# Substitutions in a minibinder against SEC14-like protein 5

The target was the PRELI/MSF1 domain of human SEC14-like protein 5.

Target sequence: VQRYQSPVRVYKYPFELVMAAYEKRFPTCPQIPVFLGSEVLRESRSPDGAVHVVERSCRLRVDAPRLLRKIAGVEHVVFVQTNILNWKERTLLIEAHNETFANRVVVNEHCSYTVHPENEDWTCFEQSASLDIRSFFGFENALEKIAMKQYTANVKRGKEVIEHYLNELISQGT

Starting binder sequence: MTIKEEIKELFEKVKEKAKSIGSGISSDTIDISKDWLLKQVDNPNNFSFLGLPDPEPVLFVVPPQ

Predicted complex (target, then binder):
């Protein structure tokens, strides 16, 4: 099993604006071409309305040759993402795991958006992930390390997506 | 060593292991898997199945052999 923990990233915008930008991902997101779409599986709110929980099925394109897709028996990969939004505490907790290939590969990802401890008009983001490859000819750890290197090399793309929608929202409000 | 060089080296070991254990998986299938993985390394928009909608993920996953 290989694990990743990001450094804290700061967005210099209030939590509520960052949440509005984040929600632009659903049900589809042109800024994420591999994201084919999503469906809400469950949704609930606390009695006071402060806590909003949404569980979604998210479909991702498999850009693999036809032979590999046939062997795997899949046309796309499904992740289940749960968003726990607390408007009173001003936190968003995101938990995701794969449903597709779960007998071969287990991926868990956790993200948080919170208010910056020194500036209430800024938002902190943290991300962690784990990758456990169950069977790969005895080379599971080696493949996990390679995959994690690729993951860390591409982490900045998420920043670009949220900033794109932040800029869009700001221009619409002016 | 680059990520691509690591992938190439790993998949040569996979071919040897697959033959050694009599897995029945062809070298061609293993090469197709390798080539697909190498292609994902070059794709800056490659969001694998980790964390979409997810602000910072690309996790690269090899399909089962």
């Amino acid at each position: 099993v290989q694990r990743y923990q990001s450094p804290v990233r700061v967005y210099k915008y209030p939590f509520e604006l960052v949440m509005a930008a984040y929600e632009k991902r659903f049900p589809t997101c042109p800024q994420i071409p591999v994201f084919l779409g999503s469906e809400v599986l469950r949704e609930s709110r606390s009695p006071d309305g402060a806590v909003h929980v949404v569980e979604r099925s998210c479909r991702l394109r498999v850009d693999a040759p036809r032979l590999l897709r046939k062997i795997a028996g899949v046309e796309h990969v499904v992740f289940v993402q749960t968003n726990i939004l607390n408007w009173k505490e001003r936190t968003l907790l995101i938990e995701a795991h794969n449903e597709t290939f779960a007998n071969r590969v287990v991926v868990n990802e956790h993200c948080s958006y919170t208010v910056h401890p020194e500036n209430e008009d800024w938002t902190c983001f943290e991300q962690s992930a784990s990758l456990d490859i169950r069977s790969f000819f005895g080379f599971e750890n080696a493949l996990e390390k390679i995959a994690m290197k690729q993951y860390t090399a591409n982490v900045k793309r998420g920043k670009e997506v949220i900033e794109h929608y932040l800029n869009e929202l700001i221009s619409q409000g002016t | 060593m680059t990520i691509k060089e690591e992938i190439k080296e790993l998949f040569e070991k996979v071919k040897e292991k697959a033959k050694s254990i009599g897995s029945g998986i062809s070298s061609d299938t293993i090469d197709i898997s390798k080539d697909w993985l190498l292609k994902q390394v070059d794709n800056p928009n490659n969001f694998s199945f980790l964390g979409l909608p997810d602000p910072e993920p690309v996790l690269f996953v090899v399909p089962p052999q």

All structures and changes in binding described here were computed, and none was checked by experiment.

## Serine 48 to glycine, leucine 52 to tyrosine, glutamine 65 to leucine

In the starting binder, Ser48 in a loop and Leu52 in helix 3 grazed target Leu60, while the terminal Gln65 rested on target Phe137.

The mutant ranked better and became the working design. The binder repositioned, leaving Gly48 without a steady contact and Tyr52 brushing target Gln127 and Gly158. Leu65 kept the Phe137 contact and added a backbone hydrogen bond to target Arg104, a possible contributor.

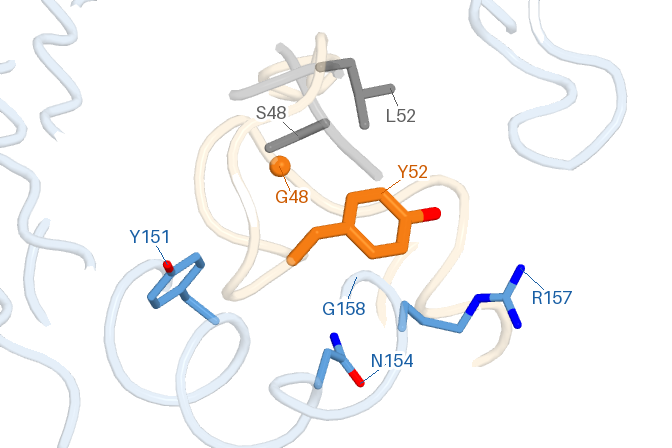
Leucine 52 to tyrosine and serine 48 to glycine near target Tyr151, Asn154 and Gly158, with old side chains gray, new ones orange and target residues blue. The close-ups each come from a single predicted structure, whose polar contacts are dashed; the text counts only contacts that most of the models share.

## Serine 33 to phenylalanine, proline 44 to lysine, valine 62 to isoleucine

Binder Ser33 in helix 2 and Pro44 in the loop lightly touched target Leu68 and Asn154, respectively. Binder Val62 lay against target Val105.

This combination came out behind and was dropped. In a shifted pose, Phe33 reached target Leu68 and Phe136, Ile62 met target Phe101, Val105 and Phe136, and Lys44 made a backbone hydrogen bond to target Arg157. Binder Ile32 lost target Pro65, which may have offset these gains.

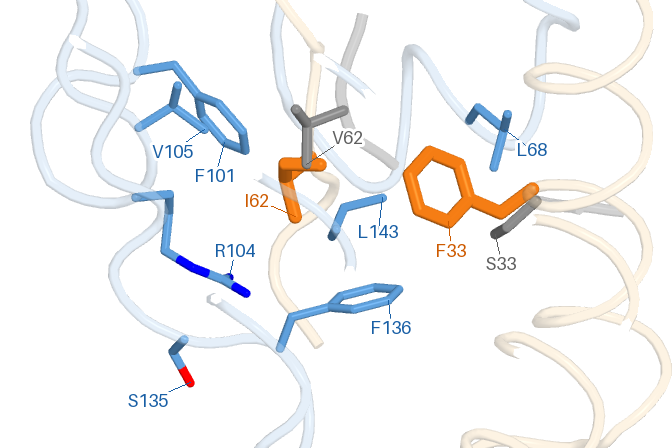
Valine 62 to isoleucine and serine 33 to phenylalanine, with target Leu68, Phe101, Val105 and Phe136.

## Phenylalanine 47 to valine, proline 55 to phenylalanine, proline 64 to valine

The binder's loop residue Phe47 skimmed target Gln150 and Asn154. In helix 3, Pro55 lacked a steady partner, and Pro64 sat against target Ile71 and Ala72.

The substitutions were predicted to be neutral and were not kept. The binder moved, placing Val47 against target Val34, Leu60 and Val77, Phe55 against target Phe137, and Val64 against target Glu109, Cys111 and Gln127. Binder Ala18 and Ile25 lost Phe137, suggesting an even exchange.

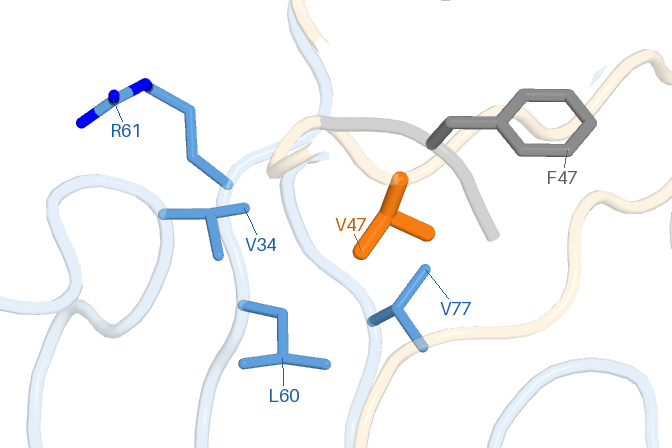
Phenylalanine 47 to valine, with target Val34, Leu60 and Val77.

## Valine 41 to threonine, proline 57 to methionine

Binder Val41 in helix 2 just reached target Gln150, and Pro57 in helix 3 contacted target Leu60.

The ranking hardly changed, so the working design stood. In an altered pose, Thr41 settled against Gln150 and Met57 against target Ala129 and Tyr151, apparently trading one hydrophobic contact site for another.

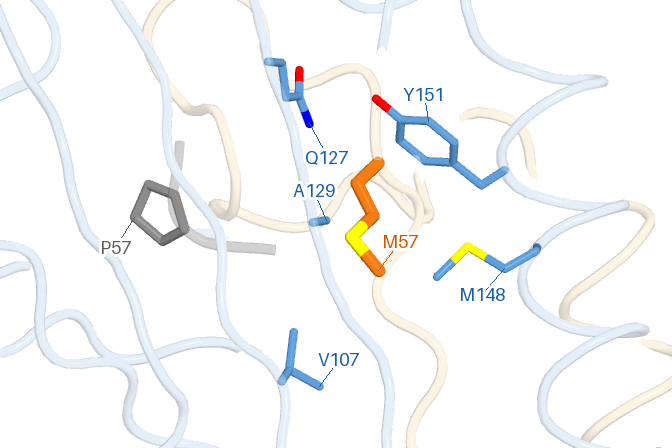
Proline 57 to methionine, with target Ala129, Met148 and Tyr151.

## Leucine 50 to glutamine, proline 63 to tyrosine, proline 64 to valine

Leu50 in the binder's loop had no stable contact. In helix 3, Pro63 grazed target Phe136 and Pro64 touched target Ile71 and Ala72.

This mutant came out ahead and was carried forward. With the binder repositioned, Gln50 hydrogen-bonded to target Tyr11, Tyr113 and, through the backbone, Arg25. Tyr63 lay against target Ala72, Phe101 and Arg104, and Val64 added target Leu68. Both the amide's polar bonds and the extra packing could have helped, but their effects were not separated.

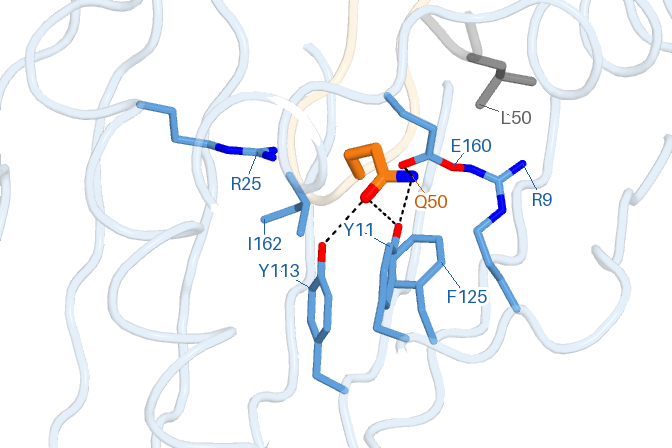
Leucine 50 to glutamine, with target Tyr11, Arg25, Tyr113 and Phe125.

## Phenylalanine 49 to leucine, glutamine 50 to histidine

Binder Phe49 brushed target Glu109, Gln127 and Gly158, while Gln50 held the hydrogen bonds just described.

The pair was predicted to be neutral and was set aside. Leu49 contacted target Phe35, Cys58 and Leu60, and His50 bonded to target Tyr22 and Gln81. One set of polar partners seemingly stood in for another.

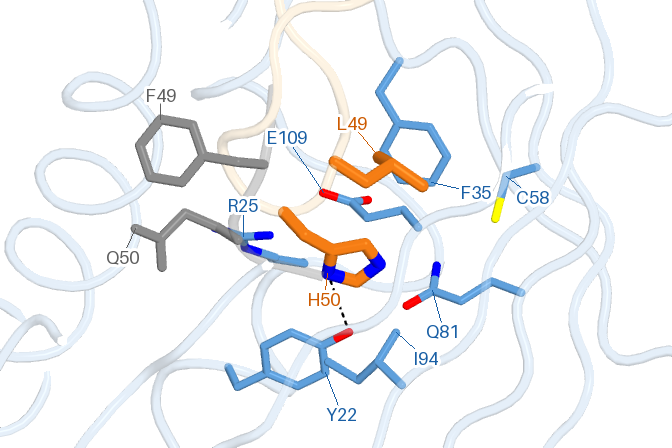
Glutamine 50 to histidine and phenylalanine 49 to leucine, with target Tyr22, Phe35, Cys58 and Gln81.

## Threonine 29 to tyrosine, phenylalanine 49 to serine

Thr29 in binder helix 2 lay at the edge of target Leu67, Leu68 and Ile71, and binder Phe49 still made only glancing contacts.

The mutant ranked worse and was discarded. Tyr29 packed against all three nonpolar residues, and Ser49 made a backbone hydrogen bond to target Arg25. Losses elsewhere may have mattered more: binder Trp36 left target Leu68, and binder Ile21 left target Phe137.

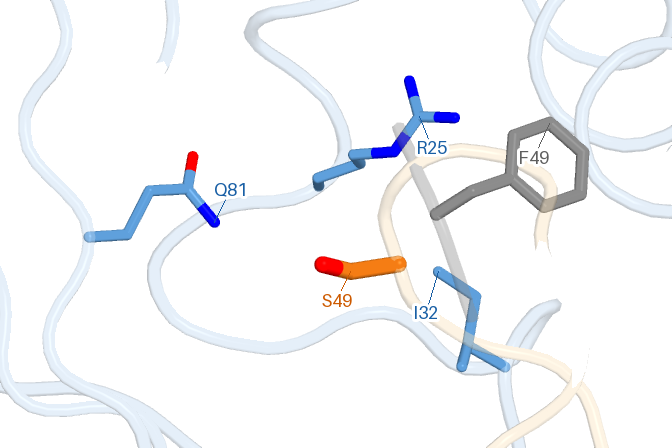
Phenylalanine 49 to serine, with target Arg25, Ile32 and Gln81.

## Lysine 39 to glutamate, glutamate 56 to isoleucine

Lys39 in binder helix 2 had no lasting contact, and Glu56 in helix 3 skimmed target Ala147 and Tyr151.

Ranking slightly better, this mutant became the working design. Glu39 also found no partner, whereas Ile56 nestled against target Leu60, Val62 and Val77. Giving this nonpolar patch a branched hydrocarbon was the likelier contribution, although it was not tested alone.

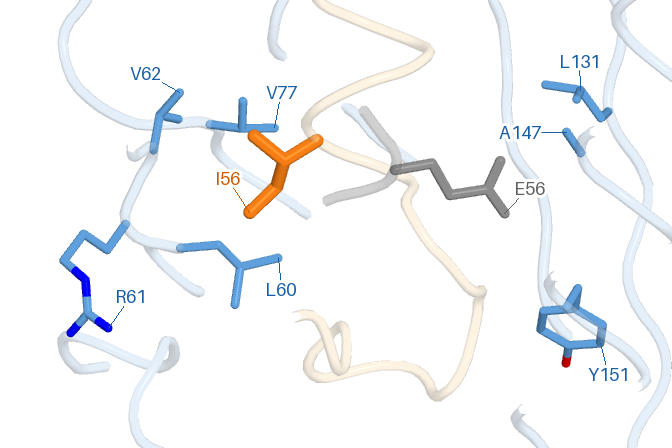
Glutamate 56 to isoleucine, with target Leu60, Val62 and Val77.

## Phenylalanine 47 to valine, proline 55 to phenylalanine, leucine 59 to isoleucine

Binder Phe47 now rested on target Ile32, Arg157 and Gly158. Binder Pro55 grazed target Phe79, and Leu59 contacted target Phe79, Asn98, Val105 and Val107.

The set was predicted to be beneficial and was retained. Val47 had no steady contact, but Phe55 lay among target Val107, Ala129, Leu131, Ala147, Met148 and Tyr151, and Ile59 added target Phe101. Filling this hydrophobic pocket plausibly helped. The same substitutions at 47 and 55 had appeared in a neutral mutant with the ring elsewhere, so their value probably depended on the surrounding sequence and pose.

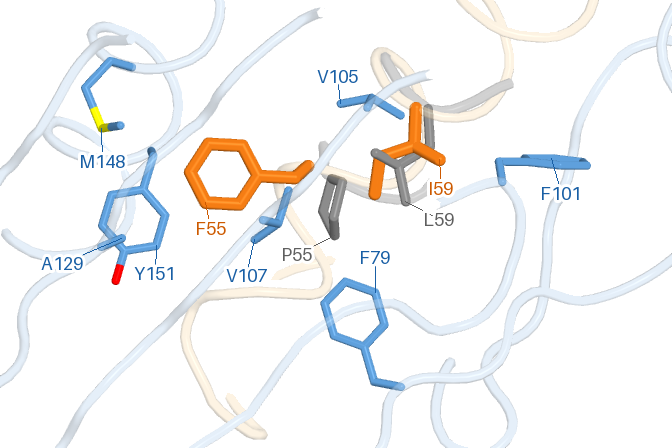
Leucine 59 to isoleucine and proline 55 to phenylalanine, with target Phe79, Phe101, Val107, Met148 and Tyr151.

## Phenylalanine 49 to aspartate

By this stage, binder Phe49 packed against target Arg25, Phe26, Ile32 and Phe35, with a backbone hydrogen bond to Arg25.

Aspartate came out ahead in the prediction and entered the working design. It kept that bond, formed a salt bridge with Arg25, and hydrogen-bonded to the backbone of target Val161 and Ile162. A carboxylate can pair with arginine while accepting bonds from backbone amides, which probably explained the gain. Phenylalanine, leucine and serine all lacked that charge.

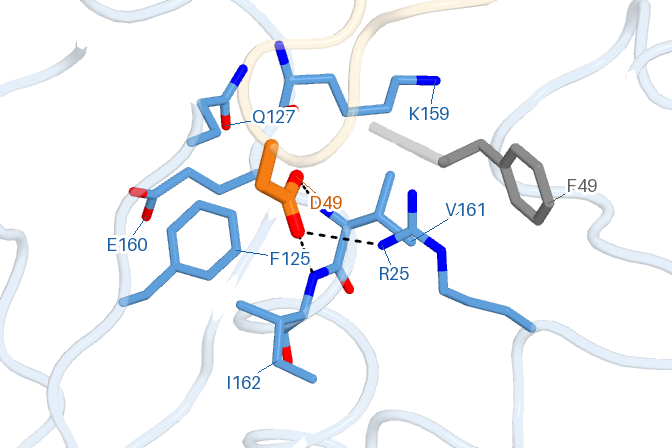
Phenylalanine 49 to aspartate, with target Arg25, Val161 and Ile162.

## Serine 33 to phenylalanine

Ser33 in binder helix 2 still made only marginal contact with target Leu68.

On its own, the substitution was predicted to be deleterious, and serine stayed. The ring packed against Leu68, but binder Ile32 again lost target Pro65, and binder Ile25 lost target Phe137. The added bulk may have displaced neighboring contacts.

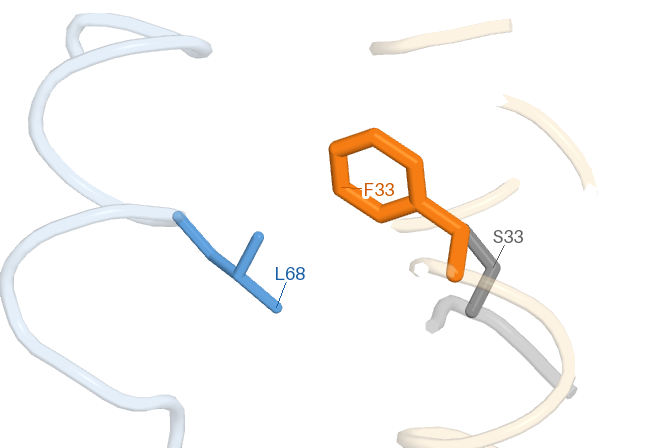
Serine 33 to phenylalanine, with target Leu68.

## Serine 23 to tryptophan

Binder Ser23, in the loop after helix 1, brushed target Phe137.

Tryptophan ranked worse and was not adopted. It lay against Phe137, while binder Ala18 and Ile21 lost their contacts with that ring. The large indole seemingly competed for a surface that was already covered.

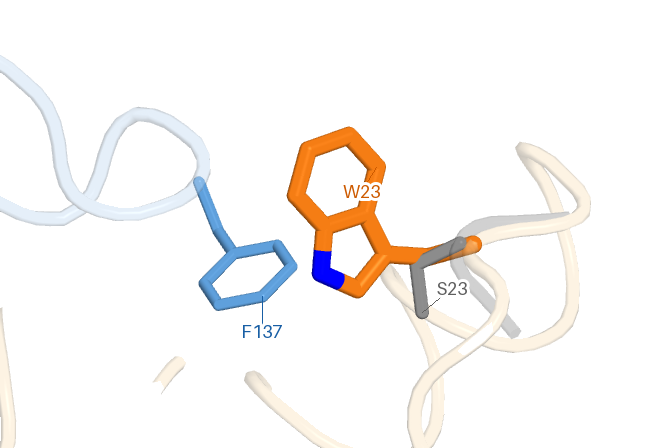
Serine 23 to tryptophan, with target Phe137.

## Asparagine 46 to leucine, aspartate 49 to phenylalanine, tyrosine 52 to methionine

Binder Asn46 hydrogen-bonded to target Asn154 and Lys159, and Asp49 paired with target Arg25. Binder Tyr52 contacted target Leu60, Phe79, Ala96 and Glu109 and bonded to target Gln81.

The mutant fell behind the working design, which was kept. Leu46 made only a backbone bond to Asn154, Phe49 touched target Ile32, Gly158 and Val161, and Met52 met target Phe35 and Leu60. Nonpolar packing apparently could not replace the salt bridge and side-chain hydrogen bonds.

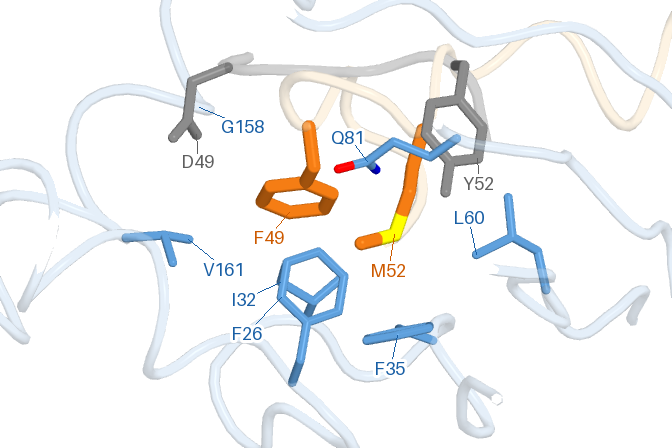
Aspartate 49 to phenylalanine and tyrosine 52 to methionine, with target Ile32, Phe35, Leu60, Gln81 and Val161.

## Isoleucine 3 to tyrosine, phenylalanine 11 to isoleucine, aspartate 54 to proline

In binder helix 1, Ile3 leaned on target Lys149 and Gln150, and Phe11 on target Phe136. Asp54 in helix 3 hydrogen-bonded to target Asn154.

This mutant ranked far worse and was abandoned. It could not be placed reliably on the target, so no contacts explained the result. Proline could not have kept aspartate's side-chain bond and might have distorted helix 3, but either other substitution could also have been responsible.

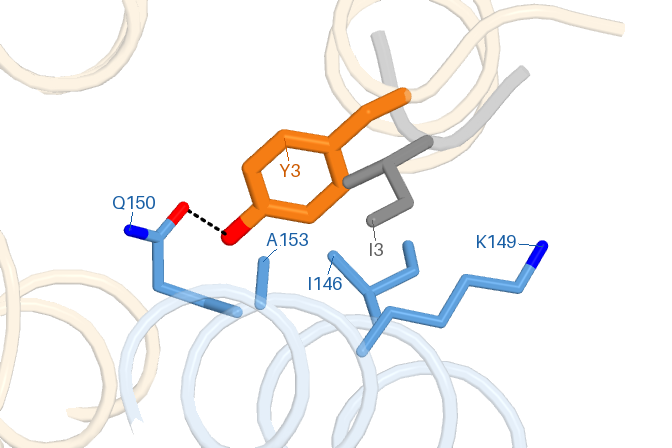
Isoleucine 3 to tyrosine, with target Ile146, Lys149 and Gln150.

## Glycine 51 to phenylalanine, valine 58 to tyrosine

Binder Gly51, just before helix 3, made a backbone hydrogen bond to target Glu109. Within that helix, Val58 fitted against target Leu143 and Ala147.

The pair was predicted to be strongly deleterious and was rejected. The modelled complex was too uncertain to assign contacts. One or both aromatic rings may have been too large for the space available.

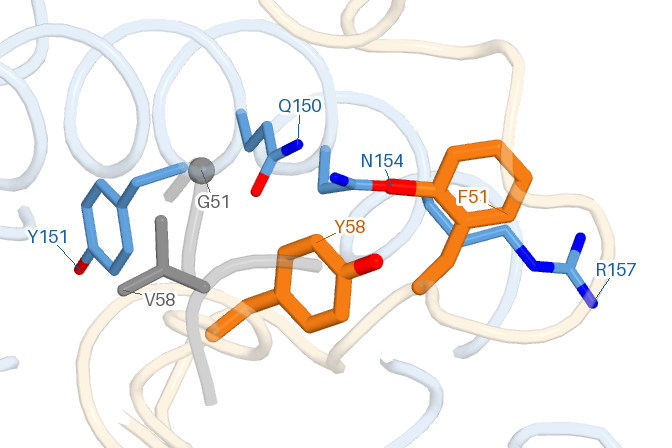
Valine 58 to tyrosine and glycine 51 to phenylalanine, with target Gln150, Tyr151, Asn154 and Arg157.

## The final design and what the target wants

The best design was the one completed by phenylalanine 49 to aspartate, and it ranked far better than the start, with a confidently predicted interface.

Final binder sequence: MTIKEEIKELFEKVKEKAKSIGSGISSDTIDISKDWLLEQVDNPNNVGDQGYPDFIPVIFVVYVL

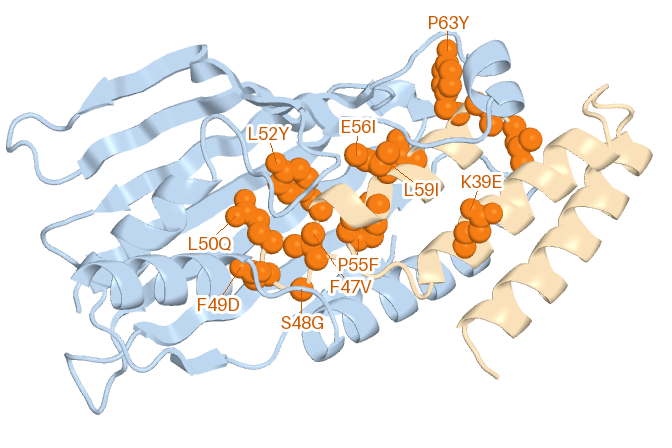
The whole final complex, with the target pale blue, the binder pale orange and side chains that differ from the start as orange spheres.

The predictions favored a hydrophobic binder helix 3: aromatic Phe55 against target Leu131, Met148 and Tyr151, branched Ile56 against target Leu60 and Val77, and Ile59 against target Phe79 and Phe101. Binder Tyr63 and Val64 extended this surface to target Ala72. These residues arrived in groups, so their individual worth remained uncertain. From the start, binder Leu10, Val14 and their neighbors covered target Phe136, Phe137 and Phe139, while binder Ile32 and Trp36 covered target Pro65.

In and beside the loop before helix 3, the predictions favored polar groups. The clearest case was a carboxylate at binder position 49, facing target Arg25 and the nearby backbone. Binder Asn46, Gln50 and Tyr52 supplied side-chain hydrogen bonds, and Gly48 and Gly51 supplied backbone ones.

The predictions disfavored large aromatic residues at binder positions 23 and 33, where new contacts came with the loss of existing ones. On the evidence of combined substitutions, they also argued against making positions 46, 49 and 52 nonpolar, enlarging 51 and 58, or joining proline at 54 with tyrosine at 3 and isoleucine at 11.